Nanobody binding to a nucleotidyltransferase domain-containing protein from Alphaproteobacteria

Target sequence: MRRHDAIAALKGQSDAMRALGATGLYLFGSTVRDGASGSSDLDVFVDYDVHSSFSLIELVEIKQLLELRLGVQVDLTTRDSLDPLLRDRIEAWAERIF

Starting nanobody, numbered sequentially along the chain: EVQLVESGGGLVQPGGSLRLSCAASGSIFNVRIMAWYRQAPGKGRELVAGIFRAGITAYADSVKGRFTISRDNAKNTLYLQMNSLRPEDTAVYYCAFLTYNRGTKEIYYYWGQGTLVTVSS

The predicted pose of the binder on its target:
């Protein structure tokens, strides 16, 4: 999936992502990877309300919903779980979906 | 111990329809996802359709517009209506309920034993 197509598809999911507890959604990663099956991973991180009951299960829900609706594998994490060696670069270059 | 049991599979011609059912043998609490998976011969198990929180439904591209997932909460039953069936839909179909216990912070999967769907002329 090309980057601009991924951005458009993720924006189309904004209401559903908010309903599942995301307060922000970001696309990162520099390239679309080709797989043997023709699928590729998307790297996504979310923000959430730290005072809410948002937990591991919301990440599973968001990941599975996005994978179904986008037709690609999604690597989902939170902002504070980003790779510490890459965190500043990822945050600086990430595309904000909402 | 609660079990999920699928039914409604069988042999059908291309273009035909089947309705799969999945019933739980007892009460399952804290269900977050109700889903159908399938496994074709020689392939991995794939997610086909899901019902998520707030009644949100989603489908894999390969079945969108042909399959409809639904639930009957009063009867603790999940359904998959499969229309316009194709030979590539041939697989064992599994239902799954994903639960979450906030106290233990554990995710539990309940799986059915599967029902075979064969689409062949």
């Amino acid at each position: 999936m090309r980057r601009h197509d991924a951005i458009a598809a993720l924006k189309g999911q904004s209401d559903a992502m908010r309903a599942l507890g995301a307060t922000g959604l970001y696309l990162f990663g520099s390239t679309v990877r080709d797989g043997a099956s023709g699928s590729s991973d998307l790297d996504v991180f979310v923000d959430y309300d730290v005072h809410s009951s948002f937990s591991l299960i919301e990440l599973v829900e968001i990941k599975q919903l996005l994978e179904l609706r986008l037709g690609v594998q999604v690597d989902l994490t939170t902002r504070d779980s980003l790779d510490p060696l890459l965190r500043d670069r990822i945050e600086a270059w990430a595309e904000r979906i909402f | 111990e609660v079990q999920l049991v699928e039914s409604g599979g069988g042999l059908v011609q291309p273009g035909g329809s089947l309705r799969l059912s999945c019933a739980a043998s007892g009460s399952i609490f804290n269900v977050r996802i109700m889903a159908w998976y399938r496994q074709a011969p020689g392939k991995g198990r794939e997610l086909v359709a899901g019902i998520f929180r707030a009644g949100i439904t989603a489908y894999a591209d390969s079945v969108k517009g042909r399959f409809t997932i639904s639930r009957d909460n009063a009867k603790n039953t999940l359904y998959l209506q499969m229309n316009s069936l194709r030979p590539e839909d041939t697989a064992v179909y599994y239902c799954a309920f994903l639960t979450y216990n906030r106290g233990t912070k554990e995710i539990y999967y309940y799986w059915g034993q599967g029902t075979l769907v064969t689409v062949s002329s």

Nothing here has been measured: all structures and effects on binding are computed predictions.

Trial 1. The binder's CDR1 takes two changes, Arg32→His and Ile33→Val. Arg32 lies against target Ile57 and forms salt bridges with Glu58 and Glu61, while Ile33 touches Glu61. What happens to target engagement? Prediction: probably stronger engagement. His32 keeps Ile57 and hydrogen-bonds to Glu61, which Val33 still touches. Binder Arg53 adds a backbone hydrogen bond to Glu61, and binder Leu98 meets target Ile57. Smaller side chains may let the loops settle closer, though neither change can be credited alone. This variant becomes the incumbent.

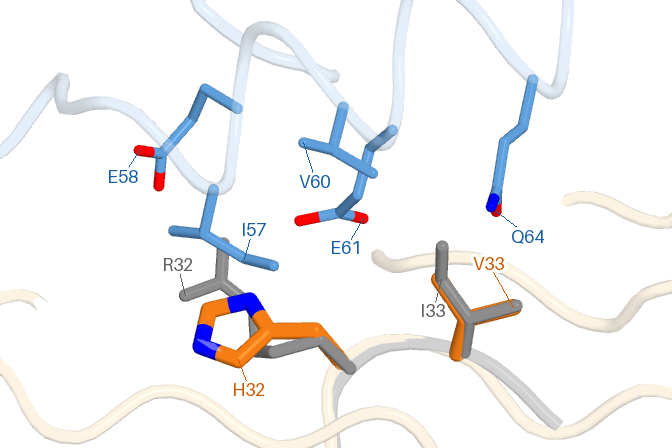
Arg32→His and Ile33→Val near target Ile57, Glu58 and Glu61, with old side chains gray, new ones orange and target residues blue. Here and below, any dashes link polar atoms that lie close in one sampled model; the text goes by what most predictions agree on, which may be fewer bonds.

Trial 2. Binder Leu98, in CDR3, rests on target Ile57. If we swap in Leu98→Arg, does the binder hold on any differently? Prediction: yes, it loses much of its hold. No reliable bound arrangement emerges, perhaps because a long, charged side chain suits this hydrophobic spot poorly. The incumbent stays.

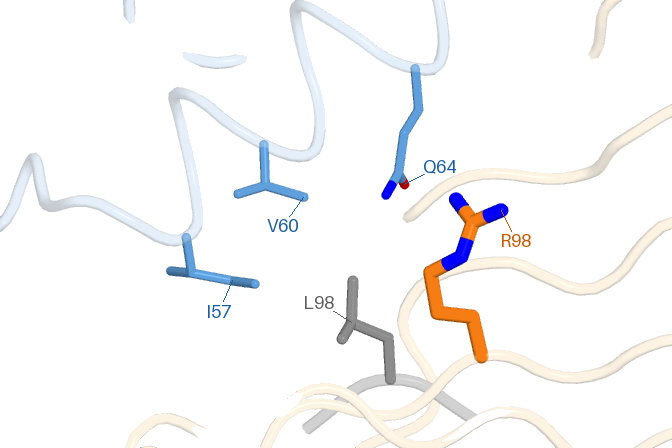
Leu98→Arg beside target Ile57, Val60 and Gln64.

Trial 3. Binder Arg102, in CDR3, hydrogen-bonds to target Ser55 and the backbone of target Ser53, and pairs with Glu58. Is it true that Arg102→Tyr would impair recognition? Prediction: not true; recognition stays about steady. Tyr102 only grazes Ser55 and Glu58. The arginine's bonds seem to add little, possibly because water competes for them. The change is not kept.

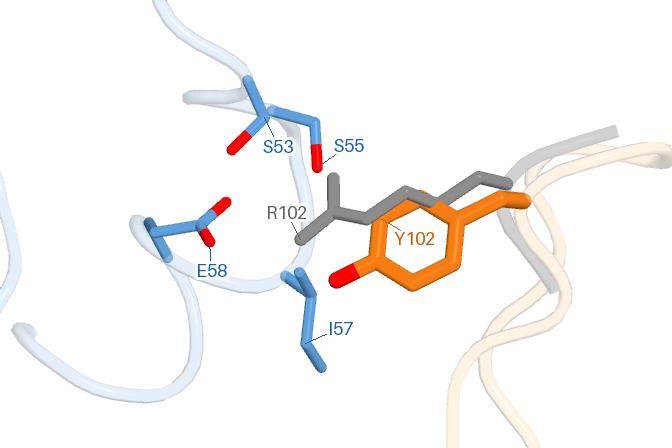
Arg102→Tyr beside target Ser53, Ser55 and Glu58.

Trial 4. Binder Ile56, in CDR2, contacts target Ala16 and Leu65, and Tyr100, in CDR3, covers target Ser55 and Ile57. Would Ile56→Ser with Tyr100→Arg improve on the incumbent? Prediction: no, a large setback. The variant cannot be placed on the target with confidence. Both changes put polar groups against hydrophobic surface, and either could be responsible.

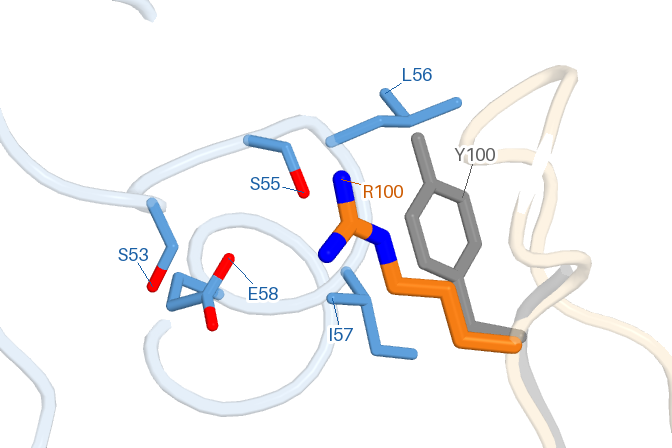
Tyr100→Arg, laid onto the incumbent's pose, near target Ser55, Ile57 and Glu58.

Trial 5. Binder His32 touches target Ile57 and hydrogen-bonds to Glu61, while Tyr100 sits over target Ser55 and Ile57. Is a variant with His32→Arg and Tyr100→Glu worse at binding than the incumbent? Prediction: no, they are comparable. Arg32 regains its salt bridges, Glu100 hydrogen-bonds to Ser55 while still touching Ile57, and binder Leu98 reaches Val60. However, binder Arg53 loses its backbone bond to Glu61, and Arg102 its bonds to the target serines. Gains and losses may cancel, and the incumbent stays.

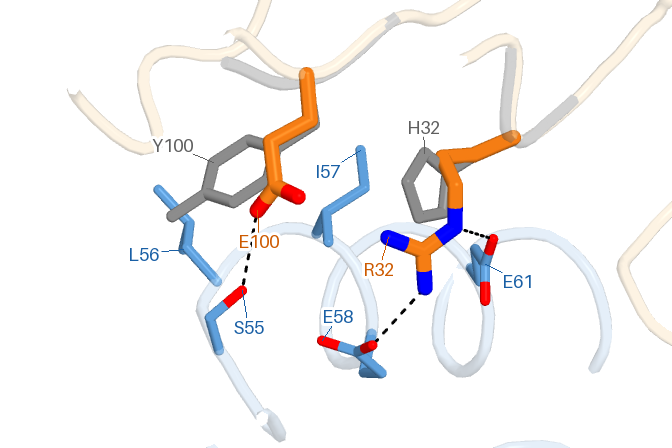
His32→Arg and Tyr100→Glu near target Ser55, Ile57, Glu58 and Glu61.

Trial 6. Binder Phe52, in CDR2, lies along a target helix at Glu61, Gln64, Leu65 and Leu68. Arg102 bonds to target Ser53, Ser55 and Glu58. Would Phe52→Asn with Arg102→Ile make binding worse or better? Prediction: much worse, with no dependable pose. Since Arg102 proved replaceable in trial 3, the likelier cause is trading a broad hydrophobic ring for a small polar amide.

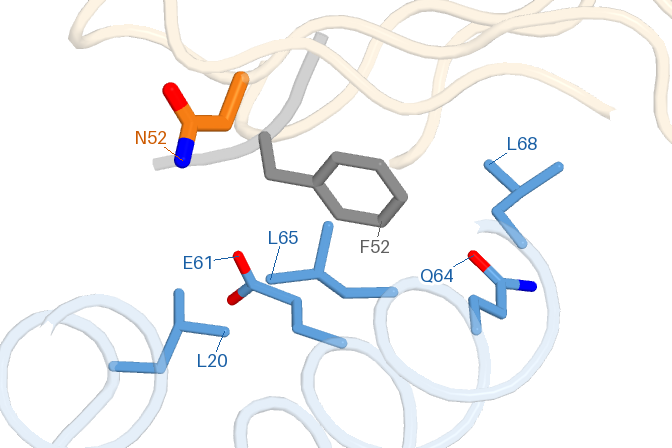
Phe52→Asn, laid onto the incumbent's pose, near target Glu61, Gln64, Leu65 and Leu68.

Trial 7. Consider Phe52→Trp with Tyr100→Ile, replacing the binder's rings on the target's Glu61–Leu68 stretch and on its Ser55 and Ile57. What follows for engagement? Prediction: probably weaker engagement. Trp52 keeps the helix contacts, reaches Leu20 and hydrogen-bonds to the Glu61 backbone, while Ile100 touches only Ile57. Binder Val33 loses Glu61, and Arg53 gives up its Leu20 packing and exchanges its backbone bond to Glu61 for a salt bridge. The larger ring may displace its neighbours, though Ile100 could also contribute.

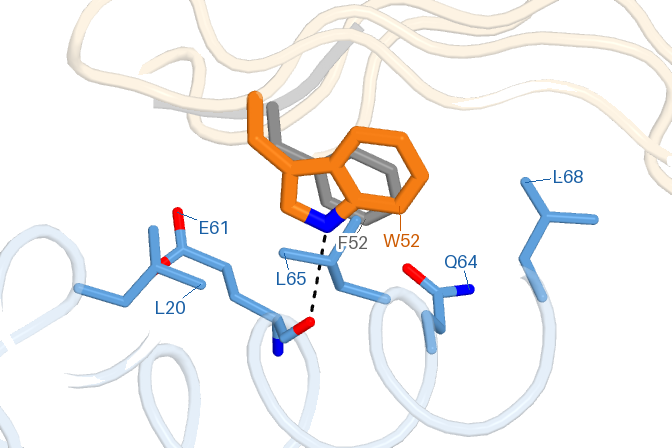
Phe52→Trp among target Leu20, Glu61, Gln64, Leu65 and Leu68.

Trial 8. Binder Arg53, in CDR2, contacts target Leu20, pairs with Glu58 and bonds through its backbone to Glu61. Tyr100 rests on target Ser55 and Ile57. With Arg53→Lys and Tyr100→Arg, does the binder hold on differently? Prediction: yes, it holds far less well. Lys53 retains only packing against Leu20. Arg100 bonds to Ser55 but leaves Ile57, and binder Arg102 loses its polar contacts, although Leu98 gains Val60. Neighbouring arginines may repel each other, but the two changes cannot be separated.

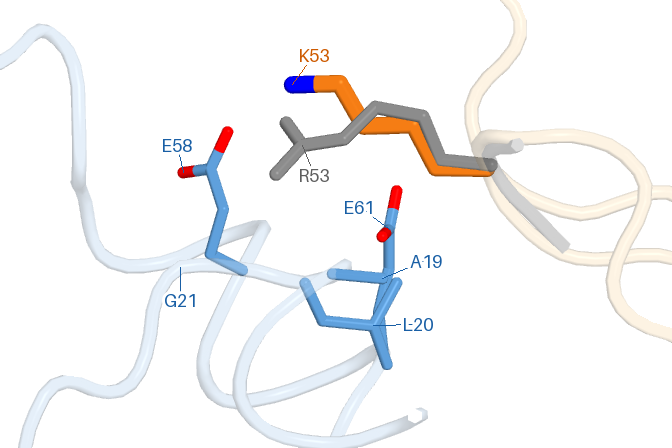
Arg53→Lys near target Leu20, Glu58 and Glu61.

Trial 9. Binder Arg53 reaches target Leu20, Glu58 and Glu61, and binder Ile56 sits against Ala16 and Leu65. Would Arg53→Gly with Ile56→Asp impair recognition? Prediction: yes, severely. Gly53 keeps just the backbone bond to Glu61, and Asp56 scarcely reaches Ala16, Leu65 or Arg69. A carboxylate is probably a poor substitute on this hydrophobic patch, and glycine may also loosen the loop.

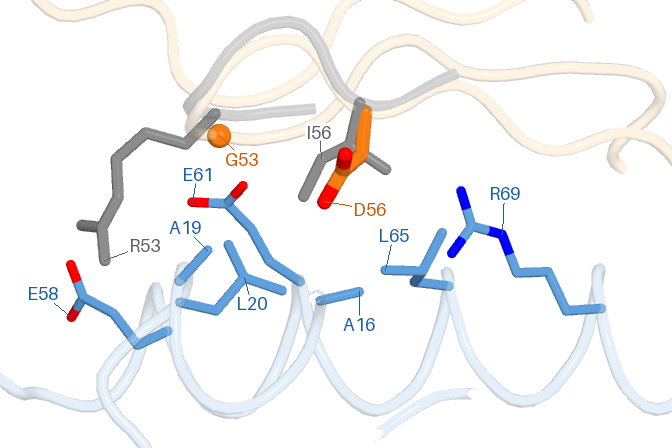
Arg53→Gly and Ile56→Asp near target Ala16, Leu20, Glu61 and Leu65.

Trial 10. Binder Leu98 leans on target Ile57. Would replacing the incumbent with the Leu98→Phe variant be an improvement? Prediction: no, a setback. Phe98 contacts target Val60 and Gln64 instead, and binder His32 loses its hydrogen bond to Glu61. Shape seems to matter here as well as hydrophobicity.

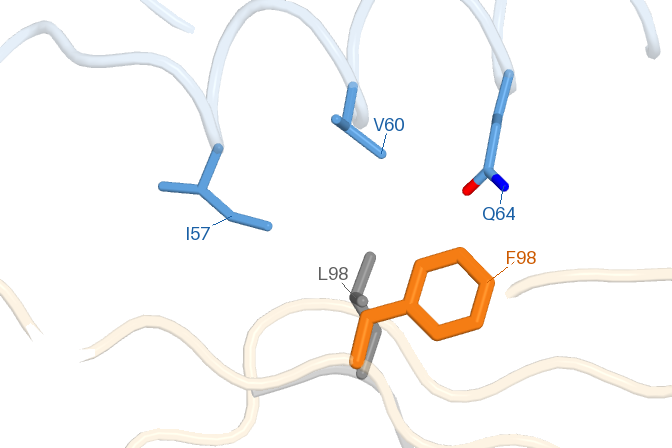
Leu98→Phe beside target Ile57, Val60 and Gln64.

Trial 11. In CDR2, the backbone of binder Thr57 hydrogen-bonds to target Arg69, and binder Ala58 nestles against Leu68 and Arg69. Is a variant with Thr57→Asp and Ala58→Trp worse at binding? Prediction: yes, far worse. No trustworthy complex is found. Tryptophan may be too bulky for the close approach that a backbone bond requires, though the aspartate's part is unknown.

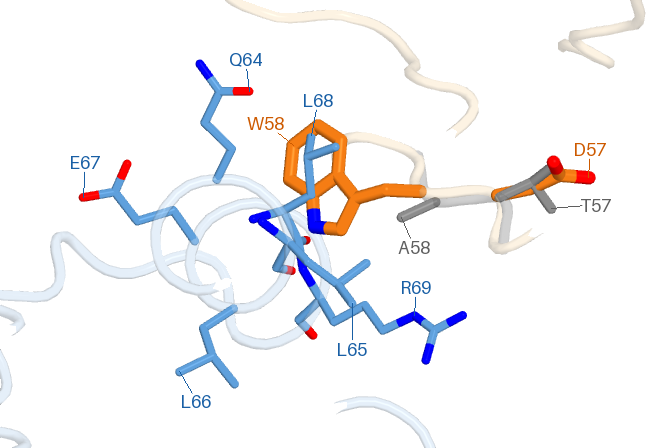
Thr57→Asp and Ala58→Trp, laid onto the incumbent's pose, near target Leu68 and Arg69.

Trial 12. The ring of binder Tyr100 covers target Ser55 and Ile57. Would removing its hydroxyl, through Tyr100→Phe, make binding worse or better? Prediction: neither. Phe100 covers the same residues, although binder Arg102 loses its bond to Ser55. The hydroxyl appears dispensable, and the incumbent stays.

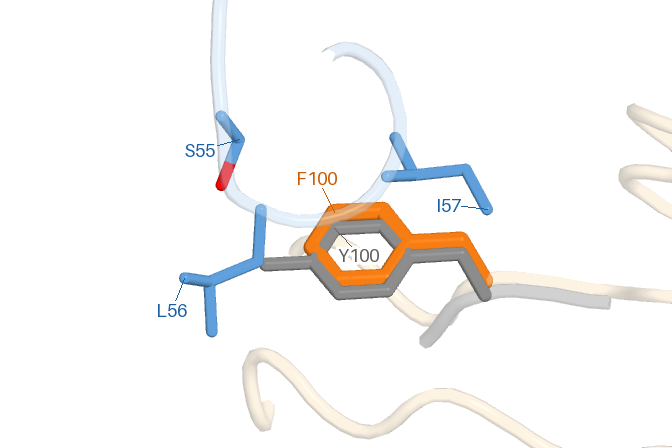
Tyr100→Phe beside target Ser55, Leu56 and Ile57.

Trial 13. Binder Arg53 hydrogen-bonds to the target's Leu20 backbone, pairs with Glu58 and uses its own backbone to bond to Glu61. What does Arg53→Ser do to engagement? Prediction: probably stronger engagement. Binder Ser53 keeps the backbone bond and adds a side-chain hydrogen bond to Glu61. The Leu20 and Glu58 contacts go, as do Phe52's contact with Glu61 and Arg102's bond to Ser55. A short hydroxyl side chain may secure Glu61 at less cost than immobilizing a flexible arginine. This variant, still carrying His32 and Val33, becomes the incumbent.

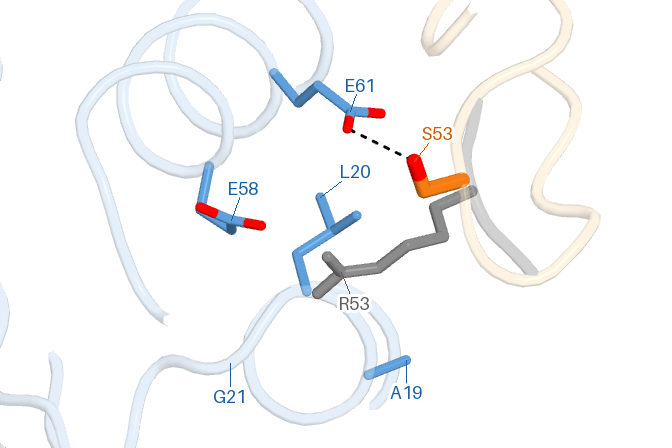
Arg53→Ser near target Leu20, Glu58 and Glu61.

Trial 14. Binder His32 contacts target Ile57 and Glu61, while Gly50, in CDR2, just brushes Leu68. If we swap in His32→Trp and Gly50→Tyr, does the hold change? Prediction: yes, it weakens greatly, and the binder's position becomes uncertain. Either large ring could crowd the interface, particularly where glycine had no side chain.

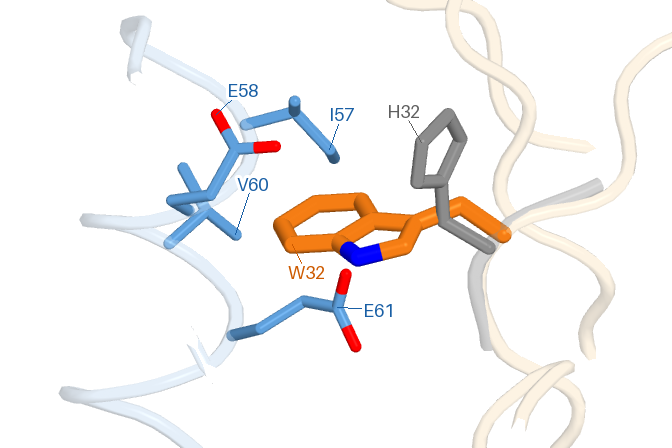
His32→Trp, laid onto the incumbent's pose, near target Ile57, Glu58 and Glu61.

Trial 15. Binder Tyr109, in CDR3, hydrogen-bonds to target Gln64. Is it true that Tyr109→Phe would impair recognition? Prediction: not true; recognition stays roughly level. Phe109 hardly contacts Gln64, but the binder's Tyr37 now hydrogen-bonds to it, which may compensate. The incumbent keeps Tyr109.

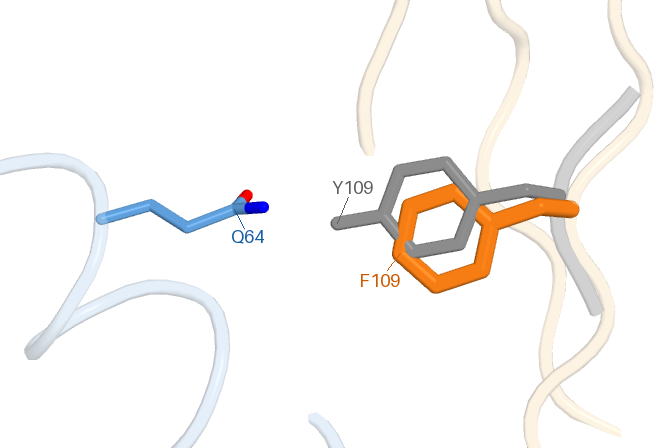
Tyr109→Phe beside target Gln64.

Trial 16. Binder Phe52 rests on target Gln64, Leu65 and Leu68, and Tyr109 bonds to Gln64. Would Phe52→Arg with Tyr109→Phe improve on the incumbent? Prediction: no, a major setback, with no convincing bound structure. Tyr109→Phe was neutral alone, which points to Arg52, probably because it brings a charge against the leucines.

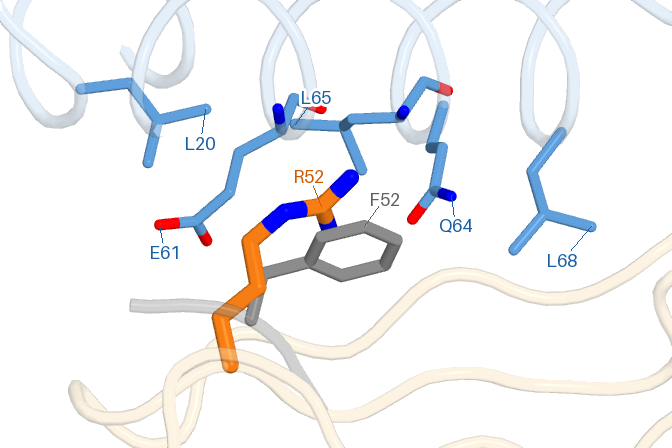
Phe52→Arg, laid onto the incumbent's pose, near target Gln64, Leu65 and Leu68.

Trial 17. Phe52→Leu puts an aliphatic side chain where the binder's ring spans target Gln64, Leu65 and Leu68. Is this variant worse at binding than the incumbent? Prediction: yes, much worse. Leu52 reaches only Leu65. Binder Ile56 loses Leu65 and Tyr100 its bond to Ser55, although binder Leu47 gains Gln64 and Arg102 bonds to Ser55 again. The helix seems to need the breadth of a flat ring.

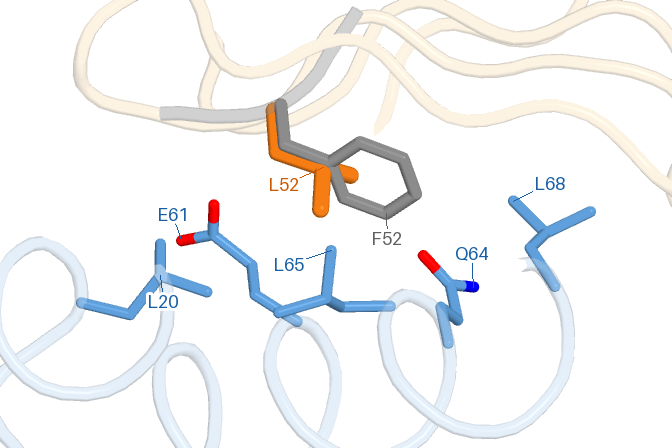
Phe52→Leu among target Gln64, Leu65 and Leu68.

Trial 18. Binder His32 and Ser53 both hydrogen-bond to target Glu61, and His32 also touches Ile57. Would His32→Arg with Ser53→Ala make binding worse or better? Prediction: worse. Arg32 forms salt bridges with Glu58 and Glu61, and Phe52 touches Glu61 again, but Ala53 retains only the backbone bond. The missing hydroxyl is a plausible cause, although this pair does not isolate it.

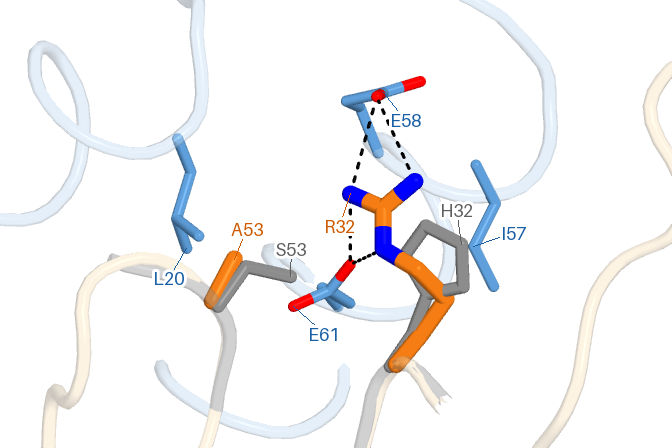
His32→Arg and Ser53→Ala near target Ile57, Glu58 and Glu61.

The best design overall comes from trial 13. It carries Arg32→His, Ile33→Val and Arg53→Ser, has a confidently modelled interface, and is predicted to bind far better than the starting nanobody.

Final sequence: EVQLVESGGGLVQPGGSLRLSCAASGSIFNVHVMAWYRQAPGKGRELVAGIFSAGITAYADSVKGRFTISRDNAKNTLYLQMNSLRPEDTAVYYCAFLTYNRGTKEIYYYWGQGTLVTVSS

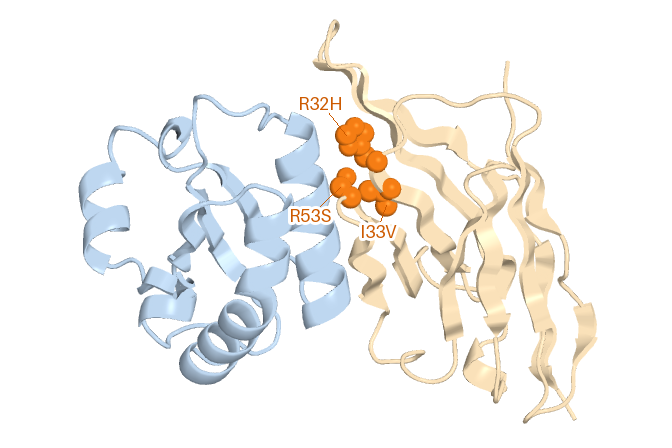
The final complex, with the target pale blue, the binder pale orange and side chains that differ from the start as orange spheres.

For this target, the predictions favor closely fitted hydrophobic contacts. Binder position 52 prefers phenylalanine against target Gln64, Leu65 and Leu68. Beside it, binder Ile56 covers target Ala16, Leu20 and Leu65, while binder Thr57 and the small Ala58 lie close to target Arg69. At target Ile57, leucine is the favored partner at binder position 98, and either tyrosine or phenylalanine serves at 100.

Around target Glu61, the predictions favor compact, neutral hydrogen-bond donors, serine at binder position 53 and histidine at 32, with Val33 alongside. Salt bridges to target Glu58 appear optional, and binder positions 102 and 109 each tolerate a substitution.

The predictions argue against replacing binder Phe52, or putting arginine or phenylalanine at 98. On the less certain evidence of paired changes, they also disfavor polar residues at binder position 56, arginine at 100, and bulky rings at 32, 50 and 58.